The target was aminoglycoside N(6')-acetyltransferase type 1.

Target sequence: MKIIEVSSTKEIAGAAALAVKLWPHQTQNALEQEFKDLLTTNKHVLFMSLEEQYTGFIHFSLRFDYVEGTFSSPVGYVEGIYVEERARNKGTAAALLRTGEQWARHKGCLEIASDVVLGNEKSYKFHEKNGFTEVNRIVCYAKKL

Starting binder sequence: GEEELEELVKMLQAFKKKEGREGAYTPEQLERILRNLLGLSPEIVFKSLMGVMGYDPDEYDELSDEQKEDVDKAYEQYLKYASN

The predicted pose of the binder on its target:
């Protein structure tokens, strides 16, 4: 298994195909465009795991506003992580995370942060195993005007 | 000490206002960030001050002369705070 940084059009398409599994309300085309736009700055990075095919991705960003439970700036933020079932339990998710942590350390981050959809027990365990501490839970309301 | 910290917080708020980021951190959040830098390496402190101002820490050389001066002044004030 190899970790690569996403930069080419082919790599962006591959990352978007994985990300649609994480965000099924989005189309692959919309995610490709979003990733192209994000990668025009150095404040975002995408990494993928590669065997014969792309097997997982992680999206890290730098956050320059307050992040709940943190006391430093900037904070590296895990915007999304997804690993295909066939690559699970092989350390793929942890390898993606460690690569993003190295990127964040290079940027001067002292902390990383993440969020998880409530009820995703596998993600709770993954984060706890990898040194994250739960700092908050939120309930979101919206009202159409 | 505390006088130098208060001055640094005011300085950072003024620099952030120039950059259109006046709401990014409250004064209390800035104070906690700055206290947590005590004892850390000069490199980490410098990158953290850039982060507070909204700049990518890798891109100091791409900042304008005024932006560089603001970061440098913040660092100098931090050293006054940290020395007491």
């Amino acid at each position: 298994m190899k970790i690569i940084e996403v930069s080419s059009t082919k790599e962006i398409a591959g990352a978007a195909a994985l990300a649609v599994k994480l965000w099924p309300h989005q189309t692959q085309n919309a995610l490709e465009q979003e990733f192209k736009d994000l990668l025009t700055t150095n404040k975002h990075v995408l990494f993928m795991s590669l065997e014969e095919q792309y097997t997982g991705f992680i999206h890290f960003s730098l956050r320059f506003d307050y992040v709940e439970g943190t006391f430093s700036s900037p904070v590296g933020y895990v915007e999304g992580i997804y690993v295909e079932e066939r690559a699970r339990n092989k350390g793929t998710a942890a390898a993606l995370l460690r690569t993003g942590e190295q990127w964040a350390r290079h940027k001067g981050c002292l902390e990383i942060a993440s969020d998880v959809v409530l009820g995703n027990e596998k993600s709770y365990k993954f984060h706890e195993k990898n040194g994250f501490t739960e700092v908050n839970r939120i309930v979101c309301y919206a009202k159409k005007l | 000490g505390e006088e130098e910290l208060e001055e640094l917080v005011k300085m950072l708020q003024a620099f952030k206002k120039k950059e259109g980021r006046e709401g990014a951190y409250t004064p209390e959040q800035l104070e906690r960030i700055l206290r947590n830098l005590l004892g850390l390496s000069p490199e980490i402190v410098f990158k953290s001050l850039m982060g507070v101002m909204g700049y990518d820490p890798d891109e100091y050389d791409e900042l304008s002369d005024e932006q560089k001066e603001d970061v440098d002044k913040a660092y100098e004030q931090y050293l006054k705070y940290a020395s007491n």

However plausible they look, the structures and binding effects described here were all predicted, not measured.

## Round 1: Y25F and G54F

The binder loop swaps Y25F and G54F were strongly disfavored by the calculation relative to the starting design. Y25 had rested against target F64, D65 and Y66 and hydrogen-bonded to S73 and the F64 backbone, while G54 had only grazed target K43 and F64. The variant could not be placed reliably. Either losing the tyrosine hydroxyl or replacing a flexible glycine with a ring could have been responsible.

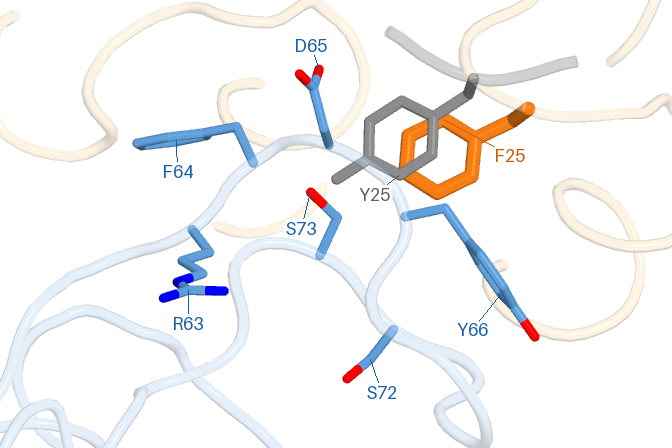
Binder swap Y25F beside target F64, D65, Y66 and S73, with the old side chain gray, the new one orange and target residues blue. Only one of the repeated predictions is pictured each time, with dashes for its possible hydrogen bonds; the text goes by what most predictions agree on, which may be fewer bonds.

## Round 2: A24I and G54Y

The calculation heavily disfavored A24I with G54Y. Both binder loop residues had made only faint contact, A24 with target F64 to Y66 and G54 with target K43 and F64. Larger side chains can fill such gaps, but no dependable complex emerged, suggesting that at least one loop could not accommodate the bulk.

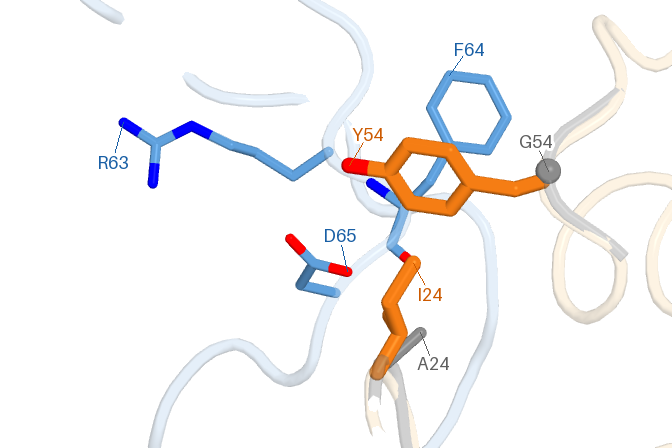
A24I and G54Y, overlaid on the earlier design's pose, near target R63, F64 and D65.

## Round 3: G54M and D56W

Pairing G54M with D56W was also strongly disfavored. In the binder loop containing G54, D56 had leaned on target K43 and formed a salt bridge with K107. Tryptophan removed a negative charge suited to these lysines, and methionine again enlarged position 54. Either might explain why the binder's placement became uncertain.

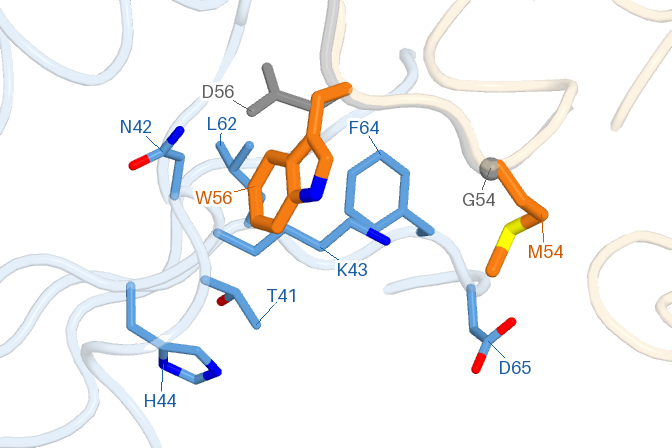
D56W and G54M, superimposed on the earlier design's pose, with target N42, K43, L62 and F64.

## Round 4: R35K and D58L

R35K together with D58L was favored by the calculation, and this variant became the current lead. Binder position 35, in helix 2, had no lasting target contact with either side chain. Loop residue D58 had formed a hydrogen bond to target H106 and a salt bridge with K107, whereas L58 lay against both.

Leucine plausibly suited the histidine ring and the hydrocarbon stem of the lysine, while exposed polar interactions must compete with water. That made D58L the likelier contributor, although the swaps were not tested separately. Elsewhere, binder I33 lost its contact with target F71.

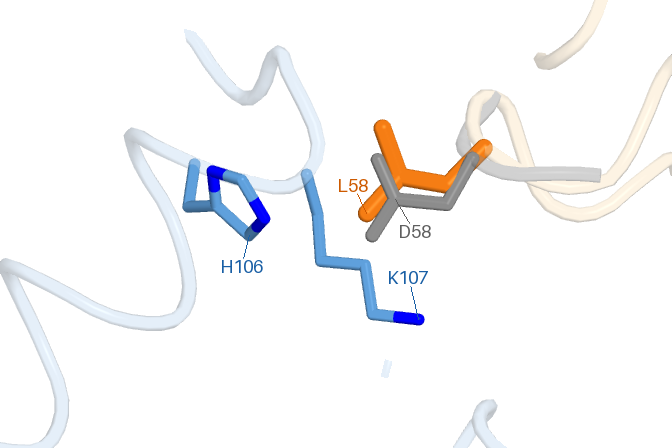
D58L next to target H106 and K107.

## Round 5: K16M and Q77M

The calculation favored adding K16M and Q77M, so both joined R35K and D58L in the current lead. Neither binder position, in helices 1 and 4 respectively, touched the target consistently before or after. Binder A24 gained contact with target D65, while binder K47 lost its hydrogen bond to the target H106 backbone and its contact with G108. A hydrogen bond from the binder's G54 backbone to target K43 also disappeared. These contacts did not explain the improvement; an indirect effect on the binder's fold was possible.

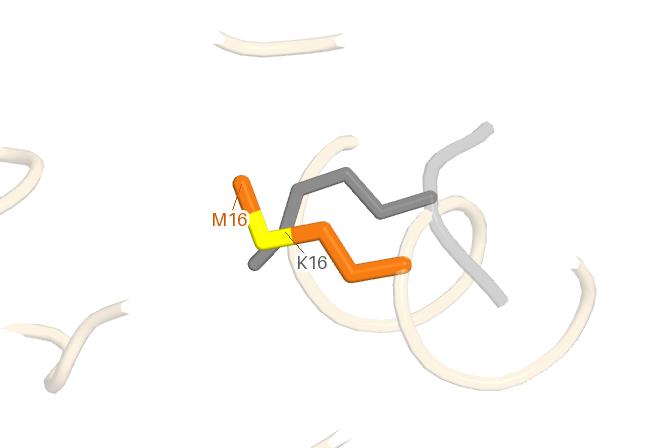
K16M, with no target residue near enough to be drawn.

## Round 6: R21L and I33L

Against the current lead, R21L with I33L was sharply disfavored. Binder loop residue R21 had paired with the charge of target D65 and hydrogen-bonded to the F64 backbone, neither of which a leucine side chain can do. I33, in helix 2, lay against target F71 and S72 in the current lead, so its altered branching may also have mattered. No trustworthy arrangement was found for the variant.

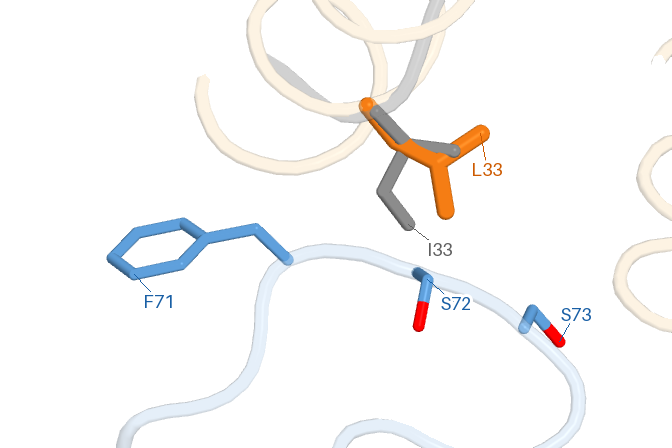
I33L, laid over the earlier design's pose, beside target F71, S72 and S73.

## Round 7: Y25I and G51M

Y25I and G51M were disfavored by a wide margin. Isoleucine lacked both the ring and the hydroxyl with which binder Y25 had spanned target F64 to Y66 and S73. G51, in binder helix 3, had bonded to the same serine through its backbone, a close approach that methionine might have obstructed. The complex was too uncertain to show new contacts.

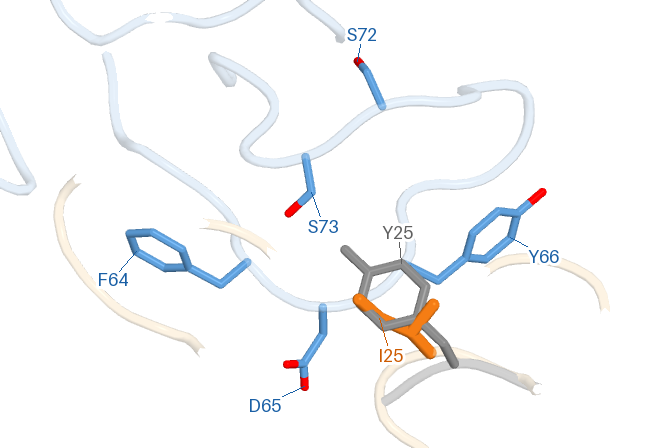
Y25I on the earlier design's pose, among target F64, D65, Y66 and S73.

## Round 8: Y25F and N36Y

The calculation disfavored Y25F combined with N36Y. Binder F25 still touched target D65 and Y66, but lost its contact with F64 and both hydrogen bonds. In helix 2, Y36 rested on target F71, whose backbone N36 had hydrogen-bonded. Binder R21 also lost its bond to the target F64 backbone, and binder I33 its contact with target S72.

Nonpolar contact apparently did not make up for the missing hydrogen bonds. The milder outcome than in round 1 hinted that G54F had done harm there, though the lead had since changed.

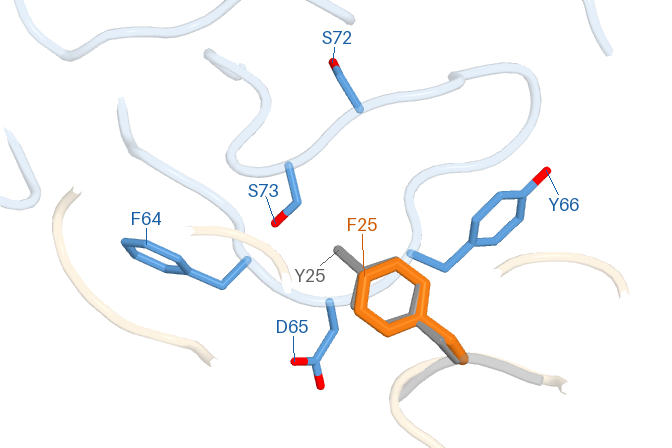
Y25F with target F64, D65, Y66, S72 and S73.

## Round 9: Q29R and N36M

Two swaps in binder helix 2, Q29R and N36M, were strongly disfavored. Q29 had sat against target Y66, and N36 had bonded to the target F71 backbone. Methionine could not keep that side-chain hydrogen bond, and arginine added length and charge. Without a credible model of the complex, the cause remained open.

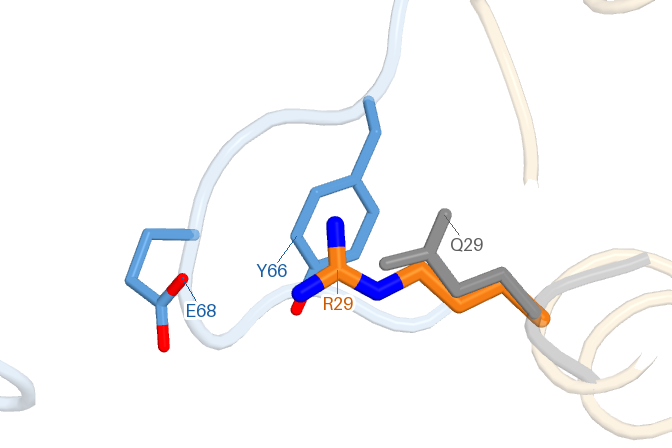
Q29R, overlaid on the earlier design's pose, near target Y66 and E68.

## Round 10: L40I and L58W

The binder loop swaps L40I and L58W were heavily disfavored by the calculation. L40 had only brushed target L110, whereas L58 had nestled against target H106 and K107. The variant found no well-defined position. Tryptophan may have been too large for the leucine's site, although a change in loop shape from L40I could not be excluded.

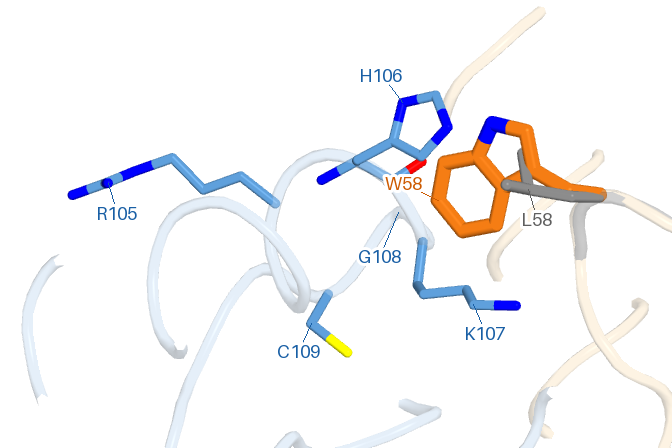
L58W, set on the earlier design's pose, beside target H106, K107 and G108.

## Round 11: Q29M and I33T

The calculation strongly disfavored Q29M with I33T. In binder helix 2, M29 preserved the contact with target Y66, but T33 only skimmed target Y66 and F71, where isoleucine had fitted against F71 and S72. Although binder N36 gained contact with target F71, R32 lost it, and binder Y25 lost both its packing against target F64 and its bond to S73. The smaller, more polar threonine may have unsettled the whole patch, but its effect was not isolated.

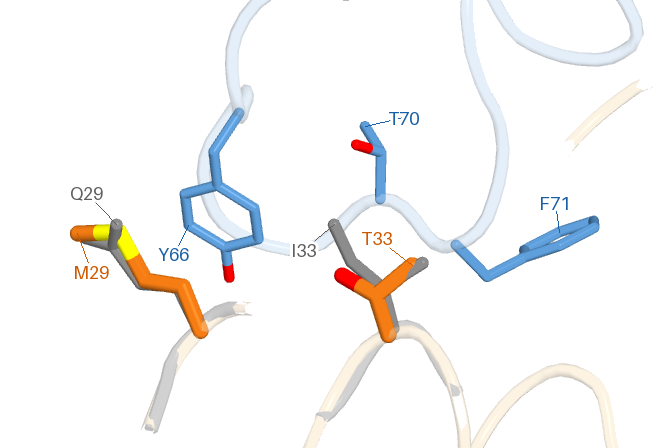
I33T and Q29M near target Y66, T70 and F71, with the old binder laid onto the new pose.

## Round 12: I44V and P57I

I44V plus P57I was greatly disfavored. I44, in binder helix 3, had made a hydrophobic contact with target L110, and loop residue P57 had lain against target P74 and K107. Valine shortened the first side chain, while isoleucine removed proline's backbone restraint. Either could have contributed to the lack of a reliable docked structure.

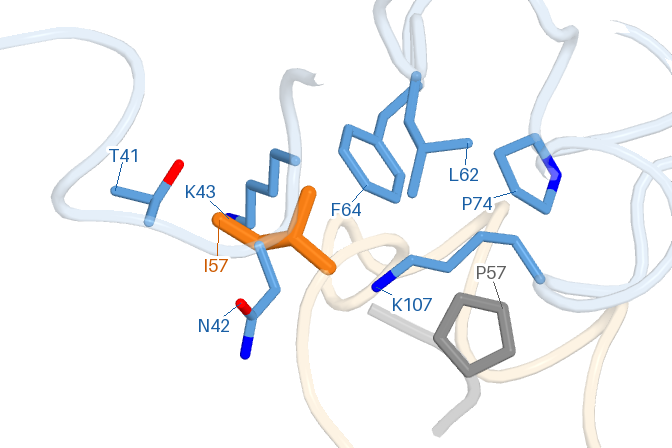
P57I, superimposed on the earlier design's pose, with target K43, L62, P74 and K107.

## Round 13: R32M and P57F

With R32M and P57F, the design was again strongly disfavored. R32, in binder helix 2, had leaned on target F71, a contact methionine might in principle keep. Phenylalanine replaced the compact binder proline beside target P74 and K107. As in round 12, the binding mode was unresolved, which cast suspicion on losing P57 without proving it the cause.

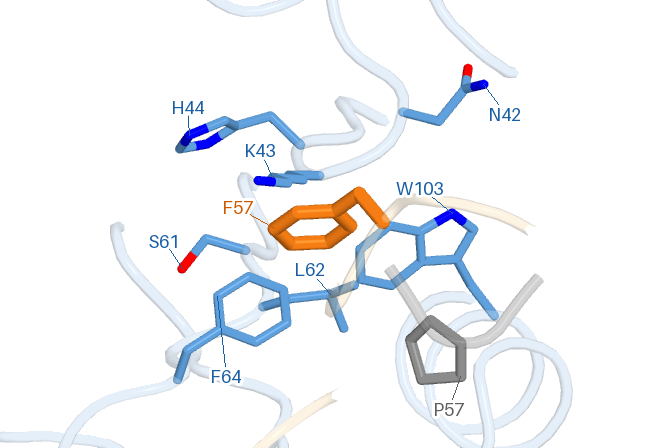
P57F on the earlier design's pose, near target K43, L62, F64 and W103.

## Round 14: R32Y and Y55W

The calculation disfavored R32Y with Y55W by a large margin. Binder Y32 met target F71 as arginine had, and loop residue W55 remained, like the tyrosine, at the edge of contact with target F64. Binder N36 gained packing against F71, while A24 lost its packing against target D65. These modest changes did not account for so large a setback.

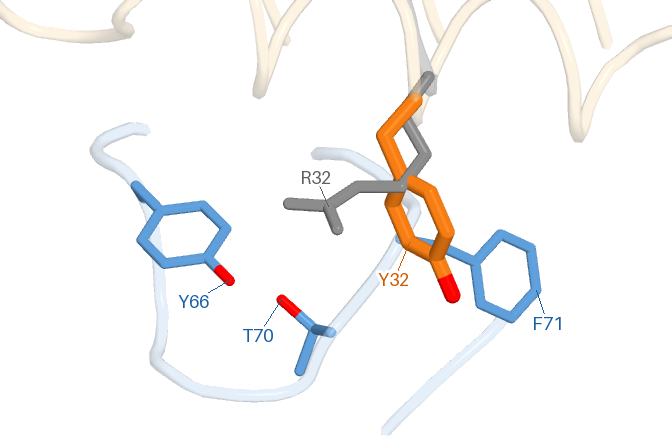
R32Y beside target Y66, T70 and F71.

## Round 15: R32F and S48T

R32F and S48T were disfavored by the calculation. Binder F32 kept the contact with target F71, against which N36 now also rested. In helix 3, T48 pressed on target S72, whereas serine had only grazed S73 and L110. Meanwhile, binder I33 parted from target S72, binder I44 from target L110, and binder D56 lost its salt bridge to target K107. The local gains seemed to come at the expense of the wider fit.

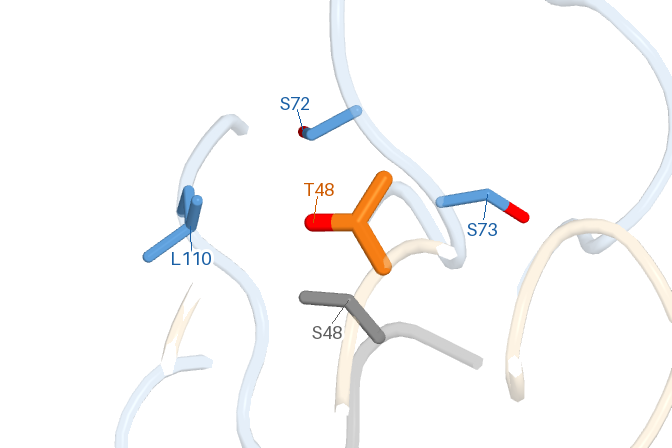
S48T with target S72, S73 and L110.

## Round 16: R21Q and G54K

The calculation sharply disfavored R21Q paired with G54K. Glutamine could still donate hydrogen bonds, but lacked the charge for binder R21's salt bridge to target D65. Lysine put a long, positive side chain where binder G54 had lain near target K43 and F64. As with the earlier variants that replaced this glycine, no convincing complex resulted.

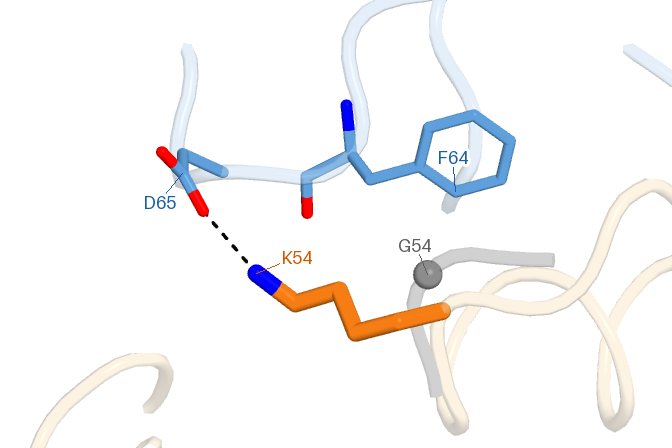
G54K near target F64 and D65.

## Round 17: A24R and Y55F

A24R with Y55F was strongly disfavored. In the current lead, binder loop residue A24 sat against target D65 and shared a backbone-to-backbone hydrogen bond with Y66, while binder Y55 scarcely reached target F64. The variant's placement was unreliable. Despite the nearby negative charge, arginine may have been too bulky for this close approach, or the Y55 hydroxyl may have mattered within the binder.

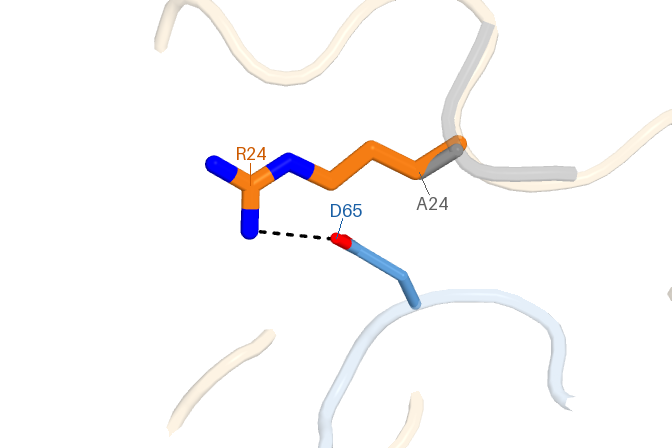
A24R next to target D65.

## Round 18: Y25M and G51M

Combining Y25M with G51M was heavily disfavored by the calculation. As in round 7, the swaps removed the binder's aromatic ring from target F64 to Y66 and altered two residues that had hydrogen-bonded to target S73. Flexible methionine at position 25 gave no clearer complex than isoleucine had, but since both variants carried G51M, that swap alone could have explained both outcomes.

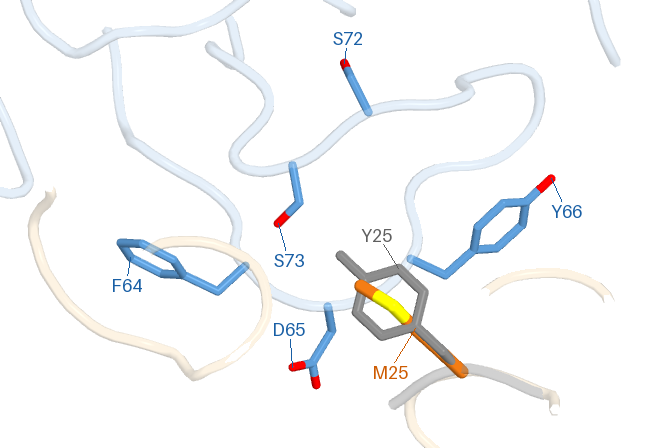
Y25M, laid over the earlier design's pose, among target F64, D65, Y66 and S73.

## Round 19: N36F and L58M

The calculation disfavored N36F together with L58M. Binder F36 lay against target F71 but gave up the hydrogen bond to its backbone. M58 kept leucine's contact with target K107 and lost H106. Binder R32 gained a hydrogen bond to target Y66, while I33 lost contact with target S72. That loss had also accompanied N36Y, suggesting that a ring at position 36 shifted helix 2.

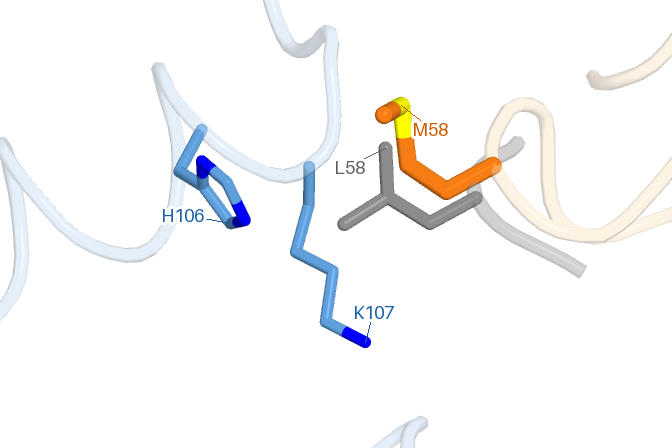
L58M beside target H106 and K107.

## What the predictions favored

The best design was the lead from round 5, carrying K16M, R35K, D58L and Q77M. The calculation favored it strongly over the start and modelled its interface with confidence.

Final binder sequence: GEEELEELVKMLQAFMKKEGREGAYTPEQLERILKNLLGLSPEIVFKSLMGVMGYDPLEYDELSDEQKEDVDKAYEMYLKYASN

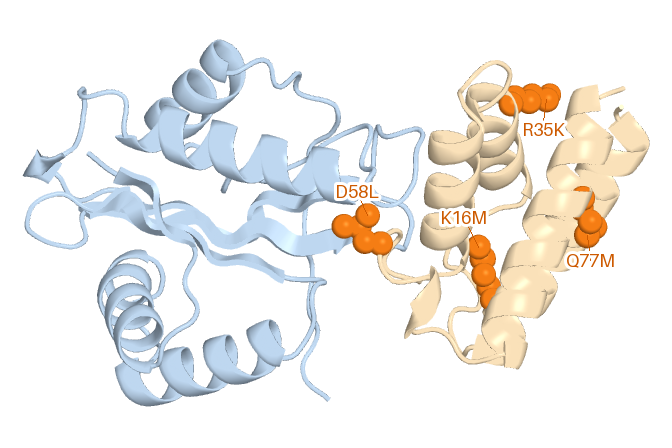
The whole final complex, with the target pale blue, the binder pale orange and side chains that differ from the start as orange spheres.

Because swaps always came in pairs, preferences at single positions remained inferences. Along target F64 to Y66, the predictions favored a binder loop with arginine at 21 to pair with D65, a small alanine at 24 to let the backbones meet, and tyrosine at 25 to supply both a ring and hydrogen bonds. Helix 2 covered target Y66, F71 and S72 through Q29, R32 and hydrophobic I33, with polar N36 bonding to the F71 backbone. Helix 3 offered hydrophobic I44 to target L110, and the backbones of G51 and V52 to target S73.

In the following binder loop, the preferred pattern was glycine at 54, an acidic D56 for target K107, a compact P57 against target P74 and K107, and a medium-sized nonpolar L58 across target H106 and K107. Binder E59 bonded to target N42 but was never varied.

The predictions argued against variants that added side chains at binder G51 or G54, enlarged A24, replaced P57, put rings at 32 or 36, or removed the polar groups of R21, Y25, N36 or D56. They favored keeping that closely fitted network intact, with changes confined to leucine at 58 and helix positions that made no steady contact with the target.